# Side-chain swaps in a minibinder against ElfA

ElfA is a laminin-binding fimbrial subunit of Escherichia coli O157:H7. The site addressed here consisted mostly of two of its loop segments, flanked by charged residues on neighbouring strands. The binder was a 73-residue miniprotein.

Target sequence: ADDNAITDGSVTFNGKVIAPACTLVAATKDSVVTLPDVSATKLQTNGQVSGVQTDVPIELKDCDTTVTKNATFTFNGTADTTQITAFANQASSDAATNVALQMYMNDGTTAIKPDTETGNILLQDGDQTLTFKVDYIATGKATSGNVNAVTNFHINYY

Starting binder: LLELKLDRALEPSGGSEDGTTYSLIVPEADAREINSADRVRLTDIDGRVFEAESVLAYEVDPDKWVVAFRQIN

The two are predicted to dock like this:
């Protein structure tokens, strides 16, 4: 819609409702992933990762690829202000500084940015575990302390 | 069983305490073929053999598809 000389205006909403191809396993809906402790000596310089990734499994069941063949994920969260592809440390007490959490696709190299839809992931029939990766990433010379982040994820089926 | 011979050495791309992850960039058609197979056997240019029963295939950029897997024992 075009603007008029009067105070009228328009808002366009675009969206899509699709049928889910899979059932998300209930345990995965509220999962907790615990990363191994890391020495600050591995996190000295902006962009440095610890190098020991942790699996983030998302379990799907009863997938039916005749319904849809692809899924994408969006992991919502607060991005780190220095490493904008990483999730900011949200620890409420004794927080480590200069460290964030970087998620990856299963390859361990393709970064997943907060609030950004992944590329298409091909589904398989039946039960399937889609495993993502997470590692610590330094945003400077890290200090010791707690690291915590929460992400809410959304699965889009295509 | 799907068997493929690669024109490159297959190197680790990631890993956790549960094992090493390998990945390769392939055309979309190959990603779809690999994704539909129950089991895949890959031989790299150095003759190393890699087997996987569960692969993850996905698009990372326009016209760039990745197949990632953990080798079975």
């Amino acid at each position: 819609a075009d603007d008029n000389a009067i105070t009228d205006g328009s808002v366009t909403f675009n969206g899509k409702v699709i049928a889910p191809a899979c059932t998300l396993v209930a345990a995965t809906k509220d999962s907790v992933v615990t990363l191994p402790d890391v020495s600050a000596t591995k996190l000295q310089t902006n962009g440095q990762v610890s190098g020991v990734q942790t699996d983030v499994p998302i379990e799907l069941k009863d997938c039916d690829t005749t319904v849809t063949k692809n899924a994408t994920f969006t992991f919502n969260g607060t991005a780190d202000t220095t490493q904008i592809t990483a999730f900011a440390n949200q620890a409420s007490s004794d927080a480590a500084t200069n460290v964030a959490l970087q998620m990856y696709m299963n390859d361990g190299t393709t970064a997943i940015k907060p609030d950004t839809e992944t590329g298409n992931i091909l589904l398989q029939d039946g039960d399937q575990t889609l495993t993502f990766k997470v590692d610590y990433i330094a945003t400077g010379k890290a200090t010791s302390g707690n690291v915590n982040a929460v992400t809410n994820f959304h699965i889009n089926y295509y | 069983l799907l068997e493929l011979k690669l024109d490159r050495a297959l190197e680790p791309s990631g890993g956790s305490e549960d094992g090493t992850t390998y990945s390769l960039i392939v055309p979309e058609a190959d990603a779809r073929e690999i994704n539909s197979a129950d089991r895949v056997r890959l031989t790299d240019i150095d003759g190393r053999v890699f087997e996987a029963e569960s692969v993850l295939a996905y698009e990372v950029d326009p016209d760039k598809w990745v197949v990632a897997f953990r080798q079975i024992n």

The starting binder laid its sixth strand along target N120–L122 and faced target M105–T110 with side chains from its sheet. Its helix approached target L122 and Q124, while another edge lay near target Q53, D55 and K133.

All structures and statements about binding came from computational prediction rather than measurement. Each mutant was built on, and compared with, the best design up to that point, termed the reference. Swaps and residues not marked as the target's belong to the binder.

## The D55 edge and the face toward L122

Following D18K, the predicted complex was far less stable. Loop residue D18 had sat close to the like-charged target D55, so lysine might have been expected to relieve a repulsion. However, the mutant could not be docked reliably, and the original contacts did not explain why. The starting design remained the reference.

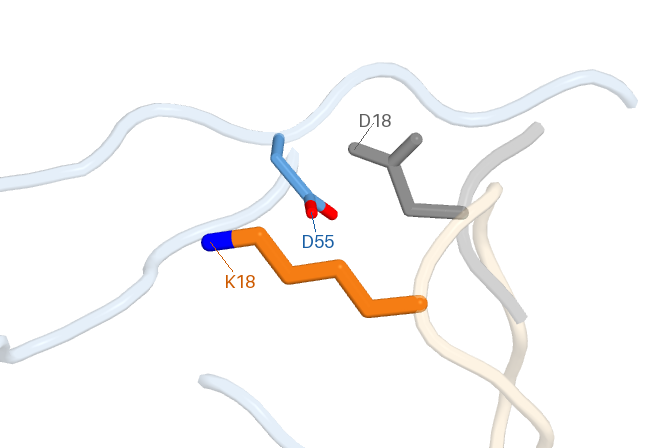
D18K near target D55, with the old side chain in gray, the new one in orange and target residues in blue. In every panel, a dashed line is a polar contact in that particular model; only those that persist from model to model count as bonds in the text.

With F69A introduced, the computed affinity fell sharply, and no dependable binding mode emerged. F69, on strand 7, had only grazed target N106. Its large ring may therefore have mattered more for supporting the binder's own fold than for touching the target.

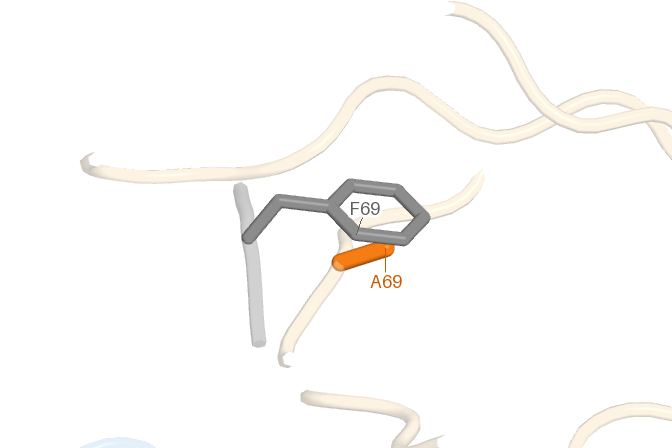
F69A, with no target residue close enough to be drawn.

Upon R32V+A57H, the complex was predicted to form much less readily. R32 on the helix and A57 on strand 6 had both rested against target L122, with which A57 also shared a backbone hydrogen bond. The mutant's placement was uncertain. Shortening the arginine or crowding the paired strands with histidine could each have been responsible.

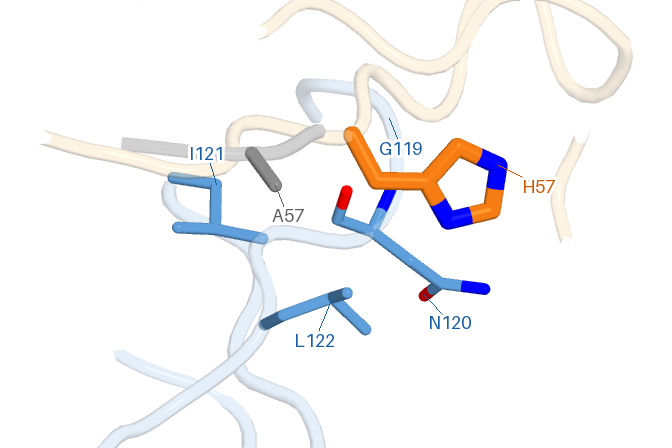
A57H overlaid on the reference pose, beside target G119, N120, I121 and L122.

When E17P+A57V was applied, modelled binding weakened greatly, leaving no credible arrangement of the two chains. Loop residue E17 had merely brushed target P36 and Q53, but proline restricts the backbone wherever it sits. Valine added a branched side chain where A57 met target L122. Either could have disturbed the fit.

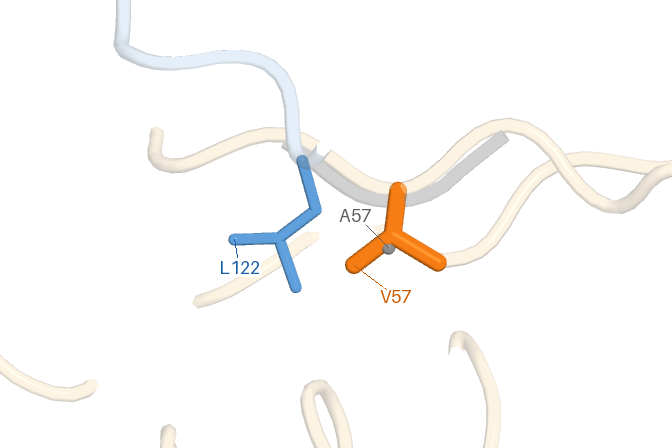
A57V beside target L122.

By the model's reckoning, A31I was a far weaker binder than the reference. A31 lay on the helix, marginally in contact with target L122. Although isoleucine is a natural partner for leucine, the mutant found no convincing position on the target, suggesting too little room for it beside the helix.

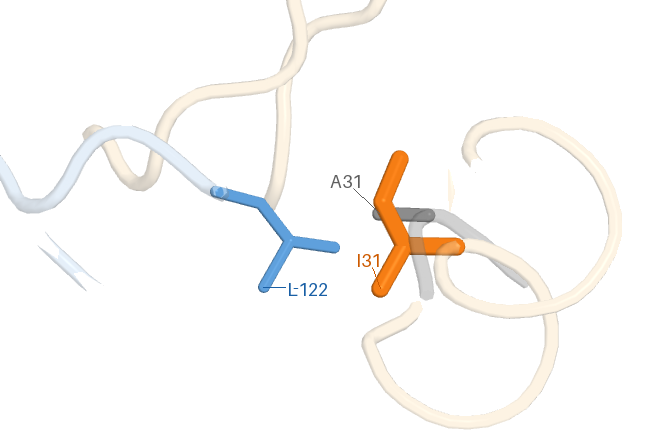
A31I beside target L122.

## The sheet against D107 and the binder's loops

For S13L+R32A+Y58L, the predicted verdict was severe impairment, with the bound geometry unresolved. S13, on strand 2, had hydrogen-bonded to the backbone of target D107, and R32 had leaned on target L122. Y58, on strand 6, had lain against target M105, D107 and I121 and hydrogen-bonded to that aspartate. The swaps removed two hydroxyls, a long side chain and an aromatic ring at once, so no single cause could be assigned.

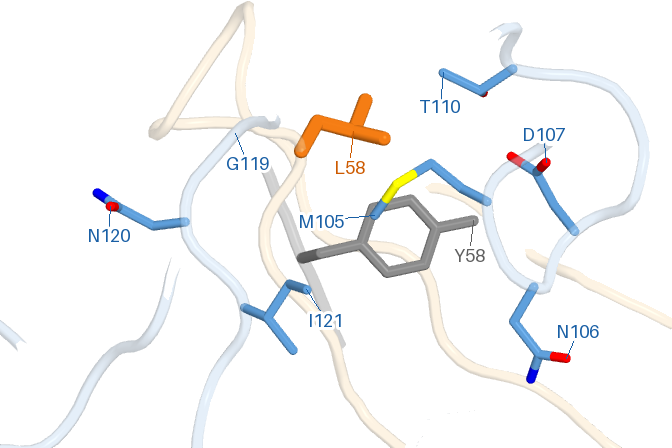
Y58L overlaid on the reference pose, among target M105–D107, T110 and G119–I121.

Following L56V+E59V+A68E, the modelled complex was much less stable and had no well-defined orientation. On strand 6, L56 had contacted target N106, I121 and L130, and E59 had paired through its backbone with target N120. A68, on strand 7, had nestled against target N106 and D107. A larger, acidic side chain beside that aspartate was a plausible liability, though it was not tested alone.

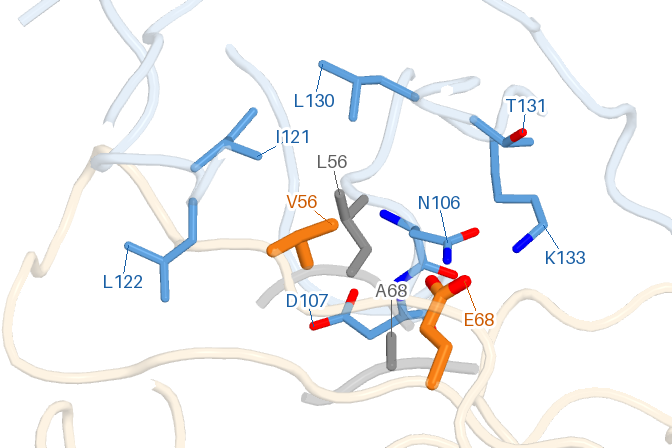
L56V+A68E overlaid on the reference pose, near target N106, D107, I121, L122, L130, T131 and K133.

With S16N+V55H introduced, predicted affinity dropped steeply. Both positions lay in loops, where S16 had hydrogen-bonded to target D55 and the backbone of V55 to target Q124. Bulkier side chains might have displaced these loops, but the mutant's docking was too uncertain to tell.

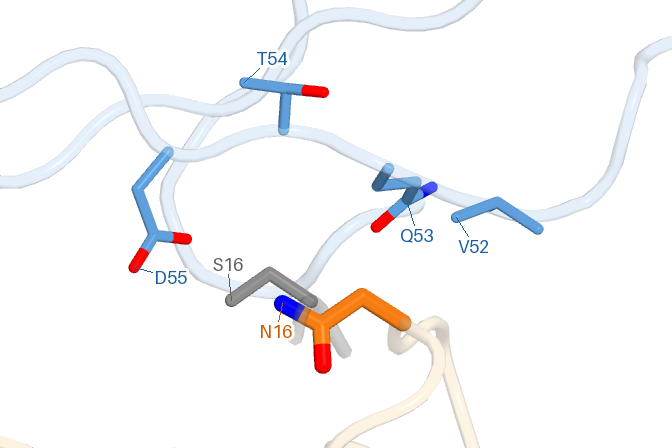
S16N near target V52, Q53, T54 and D55.

Upon E59H+V66F, the complex formed far less readily in the calculation, and no trustworthy interface was obtained. E59 had contributed to the strand pairing at target N120, while V66, on strand 7, had just reached target D107. Two new rings may have overfilled this region.

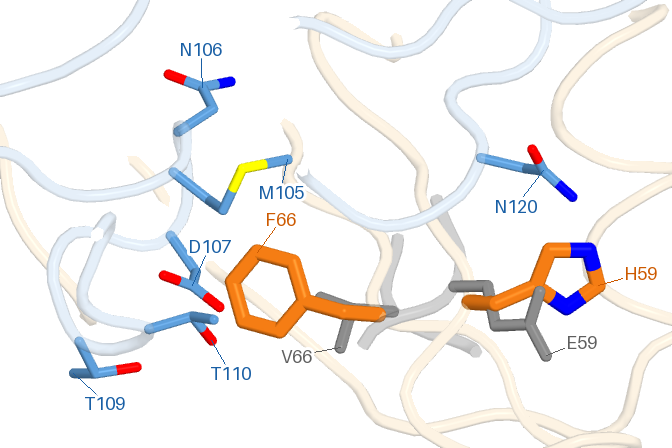
E59H+V66F overlaid on the reference pose, near target M105–D107, T109, T110 and N120.

When L10I was applied, predicted binding strengthened, and the mutant became the reference. Neither leucine nor isoleucine at this loop position made steady contact with the target, and elsewhere V60 lost its contact with target T110. The contacts thus did not account for the gain, which may have been an indirect effect on the binder's shape.

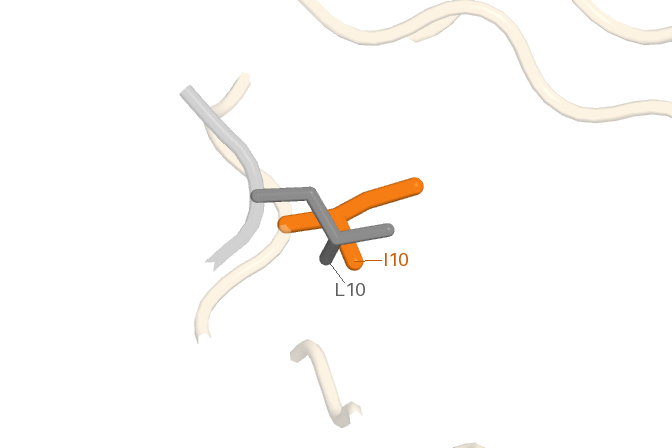
L10I, with no target residue close enough to be drawn.

## The contacts with Q53 and Q124

By the model's reckoning, G15Y+N35V+Y58F was a stronger binder than the reference, and all three swaps were carried forward. Y15, on strand 2, kept the backbone pairing with target Q53 but lost another hydrogen bond to it. On the helix, V35 gave up the asparagine's side-chain bonds to target L123 and Q124, yet still rested on target L122 and Q124 and kept its backbone bond to the latter. F58 shed the hydrogen bonds to target D107 and extended its ring contacts to target T110.

Elsewhere, W65 gained contact with target N120, while G14 and S16 lost hydrogen bonds to target D107 and D55, respectively. Close nonpolar fit appeared to outweigh the lost polar contacts, although no swap could be credited individually.

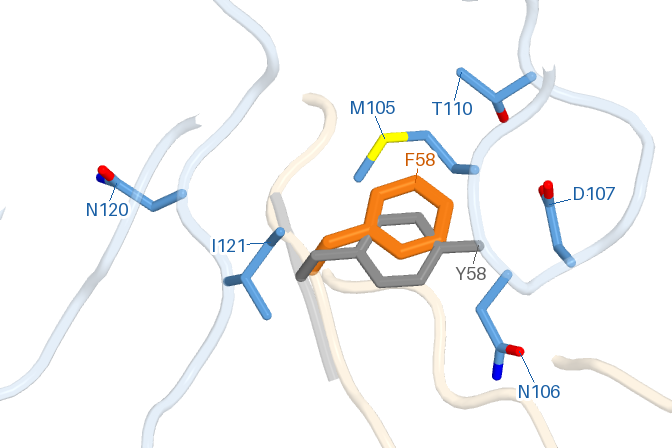
Y58F among target M105–D107, T110, N120 and I121.

For S16T+A57W, the computed verdict was heavy impairment, without a reliable docked structure. S16 by then only skimmed target V52 and Q53, whereas A57 still sat against target L122 within the strand pairing. As with histidine and valine, a larger residue at 57 accompanied a large loss. This suggested limited space, although each of those mutants carried a second swap.

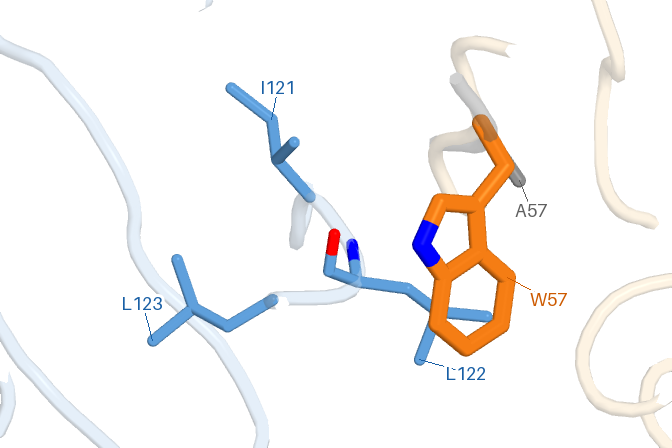
A57W overlaid on the reference pose, beside target I121, L122 and L123.

Following V35S, the predicted complex was about equally stable, and V35 was retained. Serine no longer pressed against target L122 and Q124, and S13 lost its packing against target D107, but the backbone hydrogen bond from position 35 to target Q124 survived. That bond, common to asparagine, valine and serine, may have mattered more than the side chain.

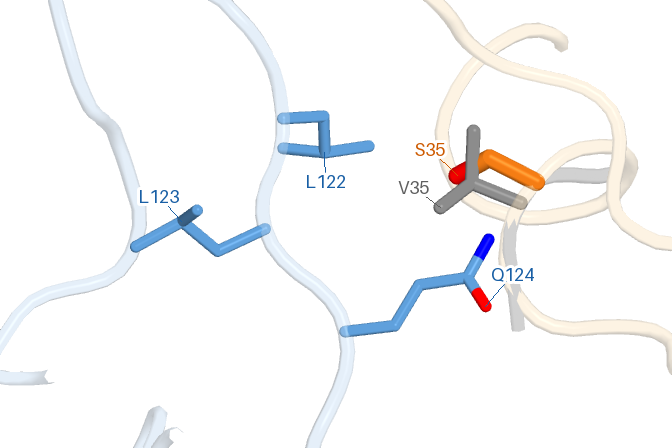
V35S near target L122, L123 and Q124.

With G14P+V55I introduced, the modelled affinity fell drastically, and the binder's position became uncertain. G14, on strand 2, had lightly touched target Q53, D107 and G108, and V55 had made little contact with target Q124. Proline lacks glycine's flexibility and backbone NH, so it could have distorted the strand, but the milder isoleucine swap could not be excluded.

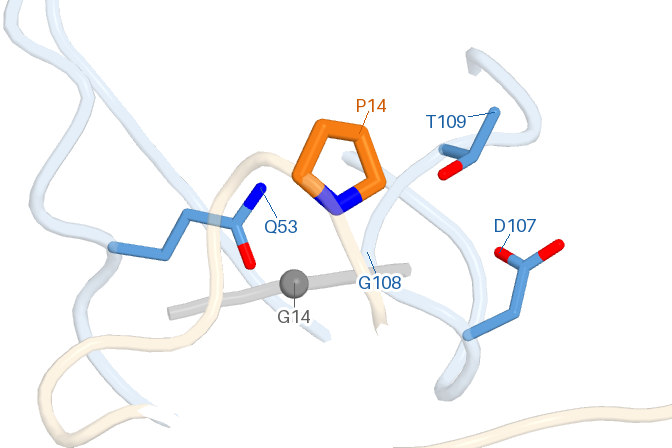
G14P overlaid on the reference pose, near target Q53, D107, G108 and T109.

## The surface around N106 and N120

Upon L1M+L56G, the complex was predicted to form more readily, and this mutant became the reference. The N-terminal residue had no steady target contact before or after. L56 had lain against target N106 and L130, whereas glycine scarcely reached N106. Meanwhile, R32 gained contact with target K69, and F58 with target N106. Removing the side chain perhaps let the binder settle closer, which the earlier branched valine might not have allowed, though L56G was not tested alone.

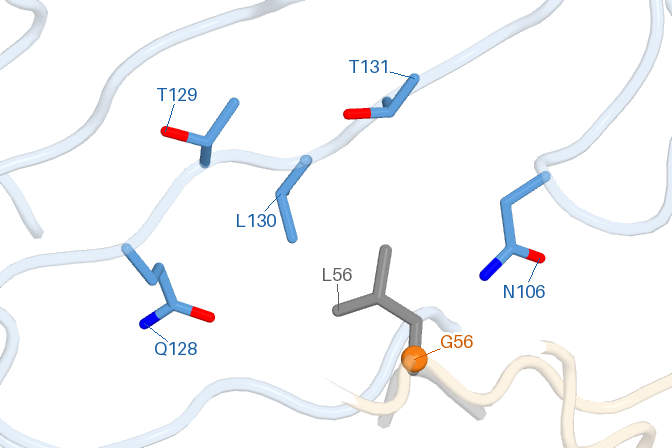
L56G near target N106 and Q128–T131.

When R32Q+F58Y was applied, computed binding weakened greatly. Glutamine still touched target L122 but no longer reached target K69. Tyrosine hydrogen-bonded to target D107 and T110 but lost contact with target N106. A57 also lost its packing against target L122, while V55 gained a backbone bond to target N106. The new hydrogen bonds apparently did not offset the poorer fit, although the two swaps could not be separated.

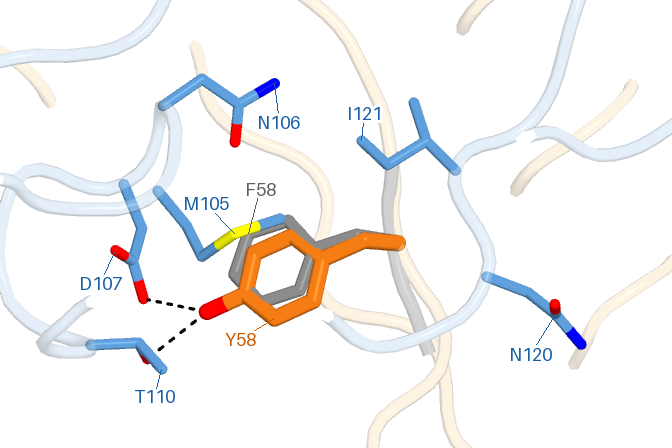
F58Y among target M105–D107, T110, N120 and I121.

By the model's reckoning, W65Y+V66I was about as good a binder as the reference, which was kept. On strand 7, Y65 still lay against target L122 and exchanged the tryptophan's packing on target N120 for a hydrogen bond. I66 touched target D107 as valine had. E59 traded a hydrogen bond to target N120 for packing, while R32 and the G56 backbone gained bonds to target N70 and N106, respectively. These conservative swaps seemed to rearrange contacts without net benefit.

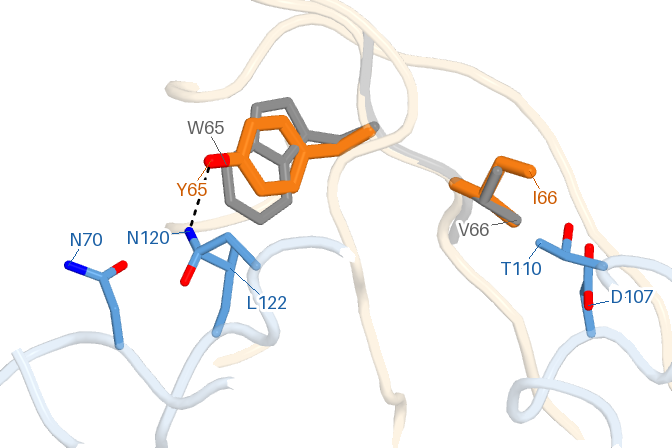
W65Y+V66I near target N70, D107, T110, N120 and L122.

## The interface as a whole

The best design carried L1M+L10I+G15Y+N35V+L56G+Y58F. It was predicted to bind far better than the starting design, and its interface was modelled with confidence.

Final binder: MLELKLDRAIEPSGYSEDGTTYSLIVPEADAREIVSADRVRLTDIDGRVFEAESVGAFEVDPDKWVVAFRQIN

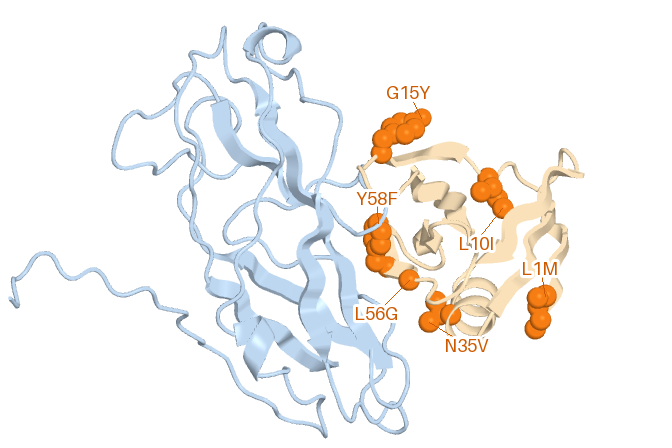
The final complex, with the target in pale blue, the binder in pale orange and side chains that differ from the start as orange spheres.

The predictions favored a binder anchored by backbone hydrogen bonds, from positions 57 and 59 to target L122 and N120, from 15 to target Q53, and from 35 to target Q124. They favored phenylalanine at 58, against target M105–D107, T110 and I121, between a small alanine at 57, preceded by glycine, and glutamate at 59. Target L122 was best flanked by a long arginine at 32 and an aromatic residue at 65, with valine or serine acceptable at 35. Compact residues at 66 and 68 suited target D107. At the edge, S13 bonded to the backbone of target D107, T21 bonded to target K133, and R70 formed a salt bridge with target D55.

The clearest swaps to avoid were D18K, A31I and F69A, each strongly unfavorable alone. Combined swaps also cautioned against enlarging 57 or 68, shortening 32, altering 16 or 55, and placing proline at 14 or 17. Overall, the predictions favored a close fit around the paired strands over additional side-chain hydrogen bonds.